# Reading an antibody interface with an MmcQ/YjbR family protein

How can an antibody cover exposed hydrophobic side chains while satisfying the charged and polar groups around them? That is the problem posed by a mostly helical site on the target, a bacterial MmcQ/YjbR family DNA-binding protein. All structures and outcomes here are computed, and none is confirmed by experiment.

Target: MADEETVRRAALALPEVTEEAHWERPSFRVGGKIFAVLRPAERRAVLKLPHDHQEMLFAARPEAFAPARWGRLVWTFVTLPQVDDEQMAALVAEAWREVAPKRLVRQRPG

Starting antibody Fv: VH: QVQLVQSGAEVKKPGSSVKVSCKASGGTFSNYVINWVRQAPGQGLEWMGGIGPRYDRPNYAQKFQGRVTITADKSTSTAYMELSSLRSEDTAVYYCARIYSKKRYWKDGMDVWGQGTTVTVSS VL: QSVLTQPPSASGTPGQRVTISCSGSSSNSKVIFFNWYQQLPGTAPKLLIYDNNKRASGVPDRFSGSKSGTSASLAISGLQSEDEADYYCAAFNLWIISWVFGGGIKLTVL

Backbone model:
Amino acid sequence: MADEETVRRAALALPEVTEEAHWERPSFRVGGKIFAVLRPAERRAVLKLPHDHQEMLFAARPEAFAPARWGRLVWTFVTLPQVDDEQMAALVAEAWREVAPKRLVRQRPG
Amino acid sequence: QVQLVQSGAEVKKPGSSVKVSCKASGGTFSNYVINWVRQAPGQGLEWMGGIGPRYDRPNYAQKFQGRVTITADKSTSTAYMELSSLRSEDTAVYYCARIYSKKRYWKDGMDVWGQGTTVTVSS
Amino acid sequence: QSVLTQPPSASGTPGQRVTISCSGSSSNSKVIFFNWYQQLPGTAPKLLIYDNNKRASGVPDRFSGSKSGTSASLAISGLQSEDEADYYCAAFNLWIISWVFGGGIKLTVL
Repeated sequence: MADEETVRRAALALPEVTEEAHWERPSFRVGGKIFAVLRPAERRAVLKLPHDHQEMLFAARPEAFAPARWGRLVWTFVTLPQVDDEQMAALVAEAWREVAPKRLVRQRPG
Repeated sequence: QVQLVQSGAEVKKPGSSVKVSCKASGGTFSNYVINWVRQAPGQGLEWMGGIGPRYDRPNYAQKFQGRVTITADKSTSTAYMELSSLRSEDTAVYYCARIYSKKRYWKDGMDVWGQGTTVTVSS
Repeated sequence: QSVLTQPPSASGTPGQRVTISCSGSSSNSKVIFFNWYQQLPGTAPKLLIYDNNKRASGVPDRFSGSKSGTSASLAISGLQSEDEADYYCAAFNLWIISWVFGGGIKLTVL
């Protein structure tokens, strides 16, 4: 089962990621752009995932994944206990790839 | 009858690039998820990446991230796979294959395959 | 990054029933959907089974698929000489939007 430390460890292992507060919640950024926010009290994270990816997750696992609406933008709520550490790390890496500068994506973080 | 027809065999030098085409006929290309799968001589199948009409962008296997580019042209019903910085271990047959995407394509399979394109990388 | 493991070879005689296995790495059986492909020498792969146990169009009913946890099986009853081929399992990984193939198994019909 994943927890907030799973997310933090996975995010900080990626190139040029910083942890900063966003409206008093931990957030993770690359190139100044947020790709992940923790909601510890809810045992959830919010990820910026590609549109098709989040639609697959909403359809396949509605108990773990829900839309996080922000105006016209739709991000992905992840209920952390509903995913394992490996799955959570893969989703964090995908969110990072969504906002990271192309030069970092080409370096294939690993 | 749905068909995928690929471009012809190629012989390439190390360090160069190759671009293989995959033209679809007999169906509705806008519903296809086009996948690229390669097979080195005497080896198994290896997924490289794919592209569909509902994707924001192509998806690539981690091994090929940074070297492969997959695109599609709806006006010609053609998908393309370009592999750069070729090495001798890239010698393989390259297949395109479709999944017909109505709903949950991840529960479907690659039910139509191209004939394969042999790419030989030698000095 | 999931791995699908298959034995390298199997054999049988005409009329026999053979079972070919495919083992996944463990952690989330709820979203694993297996495919099976047959590859005759010198030809493109052919889809046999999708969605764990559904036969593709034109595939004889002597081919059947099943899933148990993170593992899958392909059973071939009434084995025929034309069934001599390589057989691959595959699964879609929803976490990284990727297909994974097993290493393949060579079936010899004696």

Numbering runs sequentially along each chain and follows no antibody scheme. Binder residues are marked heavy or light, and unmarked residues belong to the target. Each trial is compared with the reference, the best design so far.

## The CDR3 loops and the surface around Met56

Should the variant with heavy R104A and light L94G bind worse than the starting design?

Yes, it is predicted to bind worse. In the reference, light Leu94 rests against Met56 and hydrogen-bonds through its backbone to His53, while heavy Arg104 only grazes Ala59. Losing the leucine's hydrophobic cover is a plausible cost, but the variant cannot be placed reliably on the target, so its contacts are unknown.

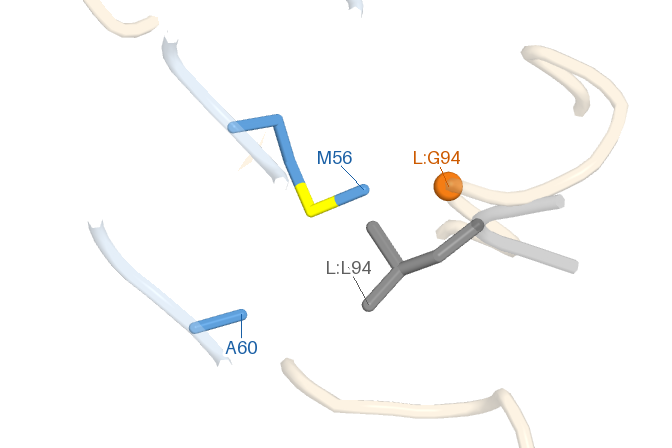
Light L94G is shown near Met56 and Ala60, with the old side chain gray, the new one orange and target residues blue. Here and below, any dashes link polar atoms that lie close in one sampled model; the discussion ignores those that don't recur across predictions.

How would heavy D108F with light W95I change the interaction?

It would greatly strengthen predicted binding, and this variant becomes the reference. Heavy Asp108 has no steady partner, whereas the phenylalanine covers Met56 and Ala60, a nonpolar surface suited to its ring. Light Ile95 keeps the tryptophan's contacts with Gln87 and Leu91 but gives up Leu57, Phe65 and Val83. The binder also shifts, bringing heavy Arg104 onto Phe58, light Val31 onto Gln87 and light Leu94 onto Ala60. Neither swap can be credited alone.

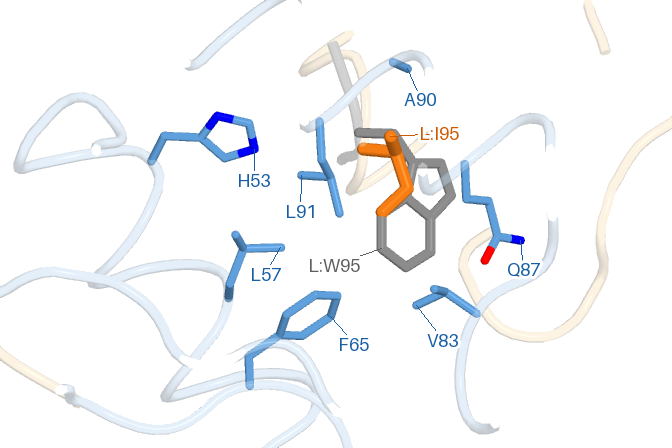
Light W95I is shown with His53, Leu57, Phe65, Val83, Gln87, Ala90 and Leu91.

Is the variant with heavy K103G and light N93D a stronger or weaker binder than the reference?

Much weaker, by prediction. Heavy position 103 skims Glu55 before and after, and light position 93 has no steady contact either way, so their own contacts do not explain it. Light Leu94 loses its His53 hydrogen bond and its Ala60 contact, suggesting an indirect effect on loop shape.

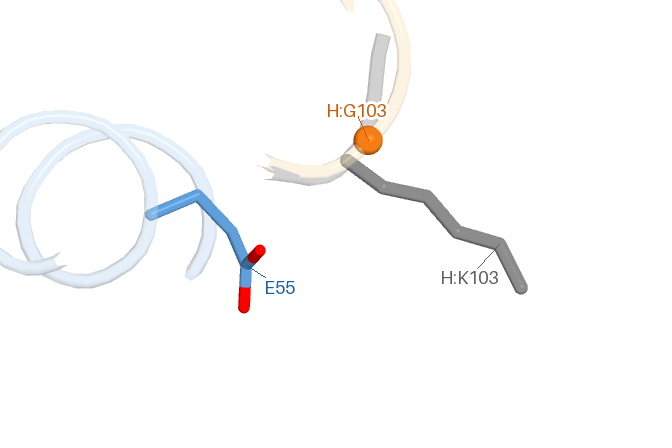
Heavy K103G is shown beside Glu55.

## The rim near Glu55 and Asp84

Do heavy P53L and light N28Y make the binder less effective?

Yes, it is expected to be less effective. Light Tyr28 lies against Asp84, where the asparagine has no steady contact, and heavy position 53 stays disengaged. Elsewhere, heavy Arg54 and heavy Tyr55 gain polar bonds to Glu55, while heavy Arg104 leaves Phe58. These mixed changes offer no clear explanation.

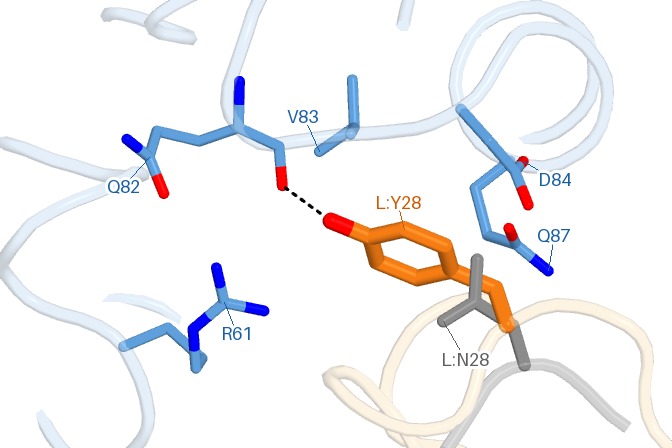
Light N28Y is shown with Arg61, Gln82, Val83, Asp84 and Gln87.

Where does light N28S with light F92R belong: stronger binder, weaker binder or no change?

It is modelled as a much weaker binder. Light Ser28 just reaches Asp84, and light Arg92 brushes Met56 as the phenylalanine does. Heavy Arg104 again leaves Phe58. Placing a charge beside the hydrophobic patch may be costly, though the direct contacts change little.

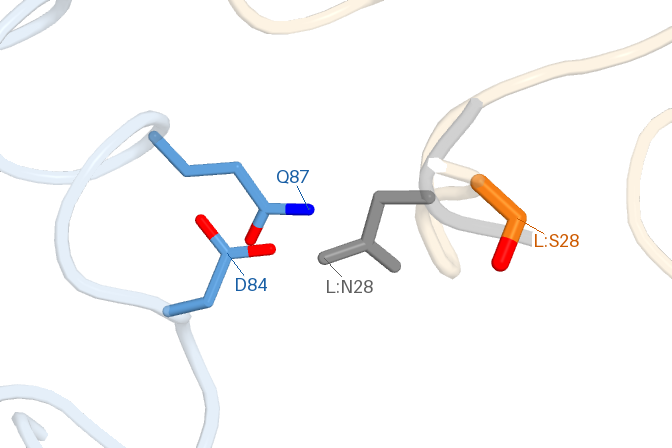
Light N28S is shown near Asp84 and Gln87.

In choosing what to keep, should we expect heavy R104T with light V31L to bind worse?

Yes, the prediction is worse than the reference. Heavy Thr104 preserves the arginine's contact with Phe58, but light Leu31 loses the valine's contact with Gln87. Light Leu94 also loses its His53 bond and Ala60 contact, and light Ile95 leaves Leu91, so the light chain may be seated less well.

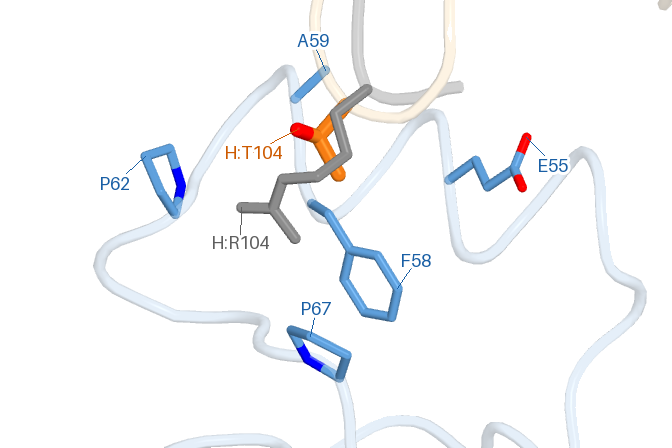
Heavy R104T is shown with Glu55, Phe58, Ala59, Pro62 and Pro67.

What would heavy R104A, heavy W106R and light V31L do to the interaction?

They would sharply weaken computed binding. Heavy Trp106 lies across Glu55 and Met56, while its replacement hardly reaches Glu55 despite the opposite charge. Heavy Ala104 loses Phe58, light Leu31 loses Gln87, and the binder moves. Losing the broad aromatic face probably matters, although its share cannot be separated.

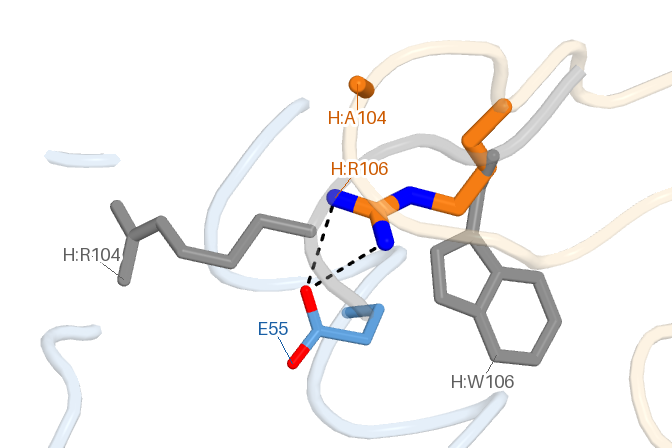
Heavy W106R and heavy R104A are shown near Glu55, with the old binder laid onto the new pose.

## Light CDR3 along the helices

Does heavy F108L with light L94Y give a stronger or weaker binder?

A weaker one is predicted. Heavy Leu108 keeps Met56 but loses the phenylalanine's reach to Ala60. Light Tyr94 retains the contacts of the leucine it replaces and adds Arg61. Reduced cover on Ala60 or an awkward fit of the tyrosine could be responsible, a reminder that an added contact does not guarantee a gain.

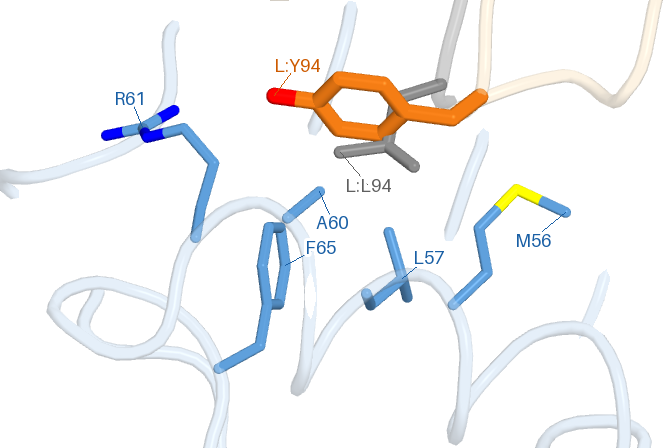
Light L94Y is shown with Met56, Leu57, Ala60, Arg61 and Phe65.

Do light I95V and light I97H leave the binder less effective?

Yes, far less effective in the model. Light Val95, one carbon smaller than isoleucine, holds Gln87 but loses Leu91. Light His97 hydrogen-bonds to His53 but gives up Met56, and the backbone bond from light Leu94 to His53 disappears. The new polar bond apparently fails to offset these losses.

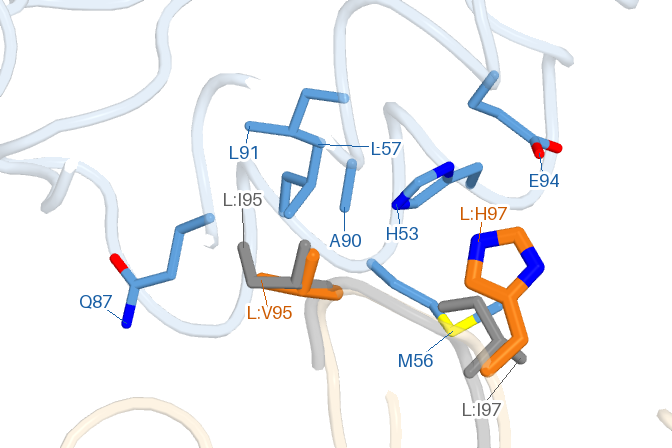
Light I95V and light I97H are shown with His53, Met56, Leu57, Gln87, Ala90, Leu91 and Glu94.

Which bin fits light F33Y, light F92L and light I96F together: stronger, weaker or unchanged?

Weaker, as computed. Light Tyr33 trades nonpolar contact with Ala60 for a hydrogen bond to its backbone. Light Leu92 loses a faint touch on Met56, while light Phe96 settles against Ala90, which the isoleucine only grazes. Light Leu94 leaves Leu57, so looser central packing may outweigh the gains.

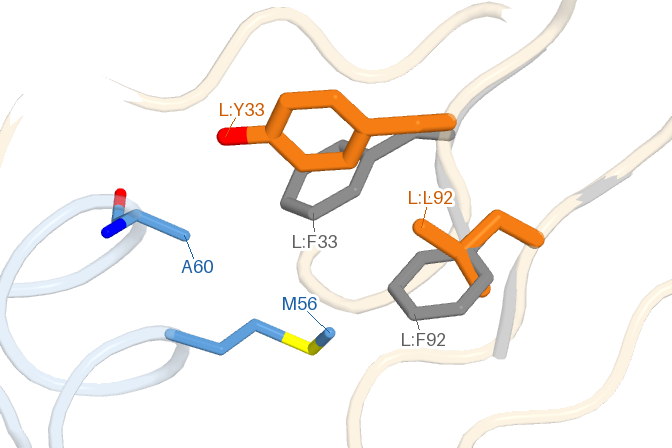
Light F33Y and light F92L are shown near Met56 and Ala60.

## Light CDR1 near Arg61 and Gln87

Should the variant with light V31D and light I97S bind worse than the reference?

No, it is predicted to bind better and becomes the reference. Where the valine simply rests on Gln87, light Asp31 hydrogen-bonds to it and forms a salt bridge with Arg61. Light Ser97 exchanges packing against His53 and Met56 for a hydrogen bond to His53. Heavy Arg54 gains a salt bridge to Glu55 as heavy Arg57 loses one to Glu94. Better polar matching by either swap could explain the gain.

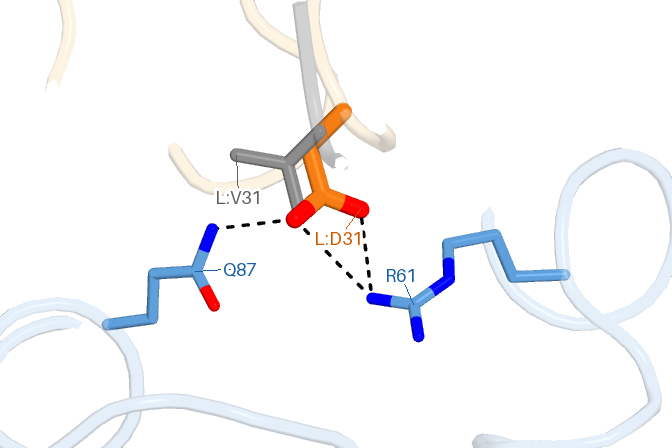
Light V31D is shown with Arg61 and Gln87.

How would light F33I with light L94T alter binding?

It would weaken it, according to the prediction. Light Ile33 scarcely meets Ala60, which the phenylalanine covers. Light Thr94 keeps the His53 backbone bond and contacts with Met56 and Ala60, but loses Leu57 and Arg61. The shorter, more polar side chain may cover this patch less well, though the heavy chain also loses bonds to Glu55.

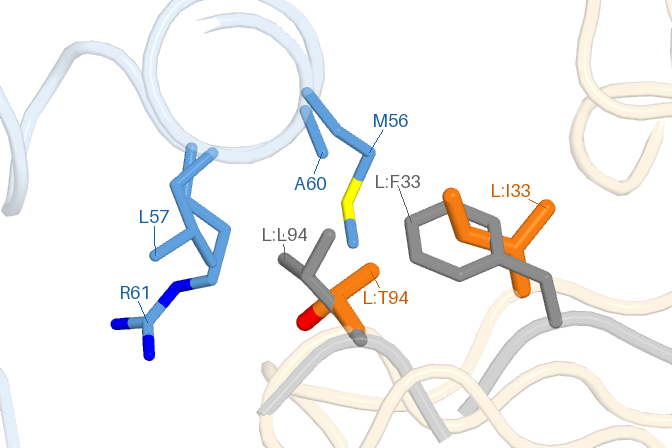
Light L94T and light F33I are shown with Met56, Leu57, Ala60 and Arg61.

Is the variant with light K30G, light D31N and light F33I stronger or weaker?

Stronger, by prediction, and it becomes the reference. Light Lys30 holds a positive charge near Arg61, whereas glycine removes that likely repulsion and bonds to Arg61 through its backbone. Light Asn31 gives up the salt bridge but hydrogen-bonds to Arg61, Gln87 and the backbone of Gln82. Light Ile33 loses the Ala60 contact. That swap appears in both a losing and a winning variant, so its own effect is unresolved.

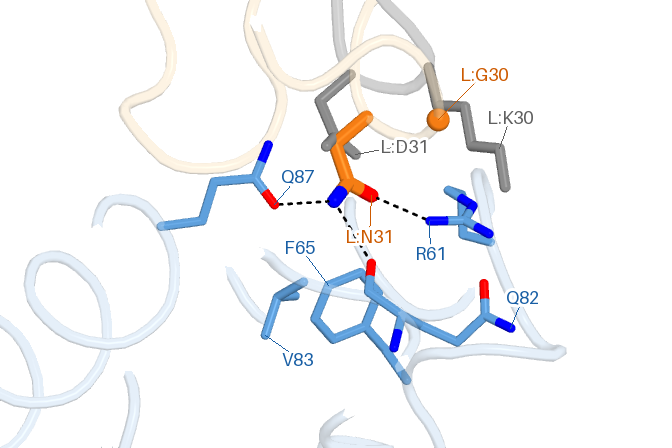
Light D31N and light K30G are shown with Arg61, Phe65, Gln82, Val83 and Gln87.

Do light N31D and light S97I render the binder less effective?

Yes, it is expected to be much less effective. Light Asp31 keeps Gln87 but loses Arg61 and Gln82, and light Gly30 loses its Arg61 bond too. Light Ile97 presses against His53 and Met56, which the serine here only brushes. The aspartate's earlier salt bridge does not return, suggesting that its value depends on the surrounding loop.

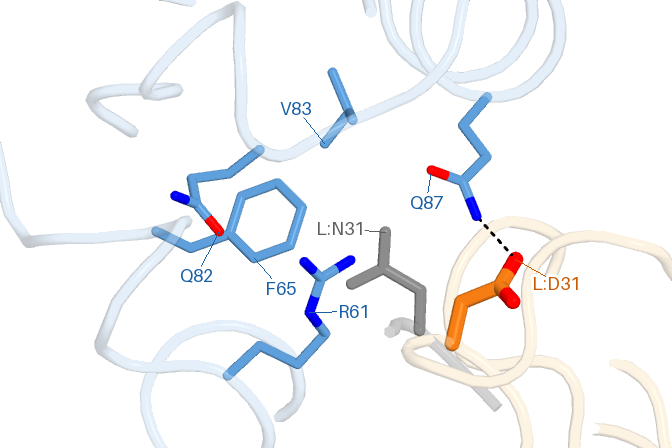
Light N31D is shown with Arg61, Phe65, Gln82, Val83 and Gln87.

## The interface as a whole

The best design carries heavy D108F and light K30G, V31N, F33I, W95I and I97S. It is predicted to bind far better than the start, with a confidently modelled interface.

Its sequence: VH: QVQLVQSGAEVKKPGSSVKVSCKASGGTFSNYVINWVRQAPGQGLEWMGGIGPRYDRPNYAQKFQGRVTITADKSTSTAYMELSSLRSEDTAVYYCARIYSKKRYWKFGMDVWGQGTTVTVSS VL: QSVLTQPPSASGTPGQRVTISCSGSSSNSGNIIFNWYQQLPGTAPKLLIYDNNKRASGVPDRFSGSKSGTSASLAISGLQSEDEADYYCAAFNLIISSWVFGGGIKLTVL

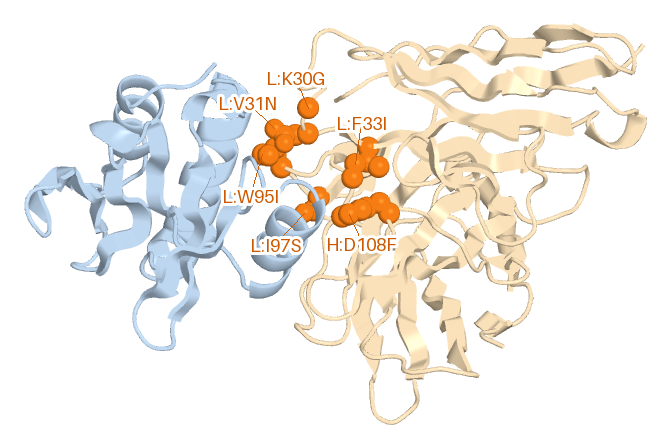
The whole complex is shown with the target pale blue, the binder pale orange and side chains that differ from the start as orange spheres.

The predictions favor hydrophobic cover over Met56, Ala59 and Ala60, supplied by aromatic heavy Trp106, heavy Phe108 and light Phe92 together with light Leu94. Light Ile95 reaches Gln87 and Leu91, and both it and light Leu94 offer backbone hydrogen bonds to His53.

Around that center, they favor matched polar groups: heavy Arg54 facing Glu55, heavy Arg57 facing Asp52 and Glu98, and light Gly30 and light Asn31 hydrogen-bonding around Arg61 and Gln87. A small serine at light 97 accompanies the highest-ranked designs.

They disfavor arginine at heavy 106 or light 92, smaller side chains than phenylalanine at heavy 108 or isoleucine at light 95, the tested replacements for light Leu94, and a positive charge beside Arg61. Because every trial combines swaps, each of these preferences remains an inference.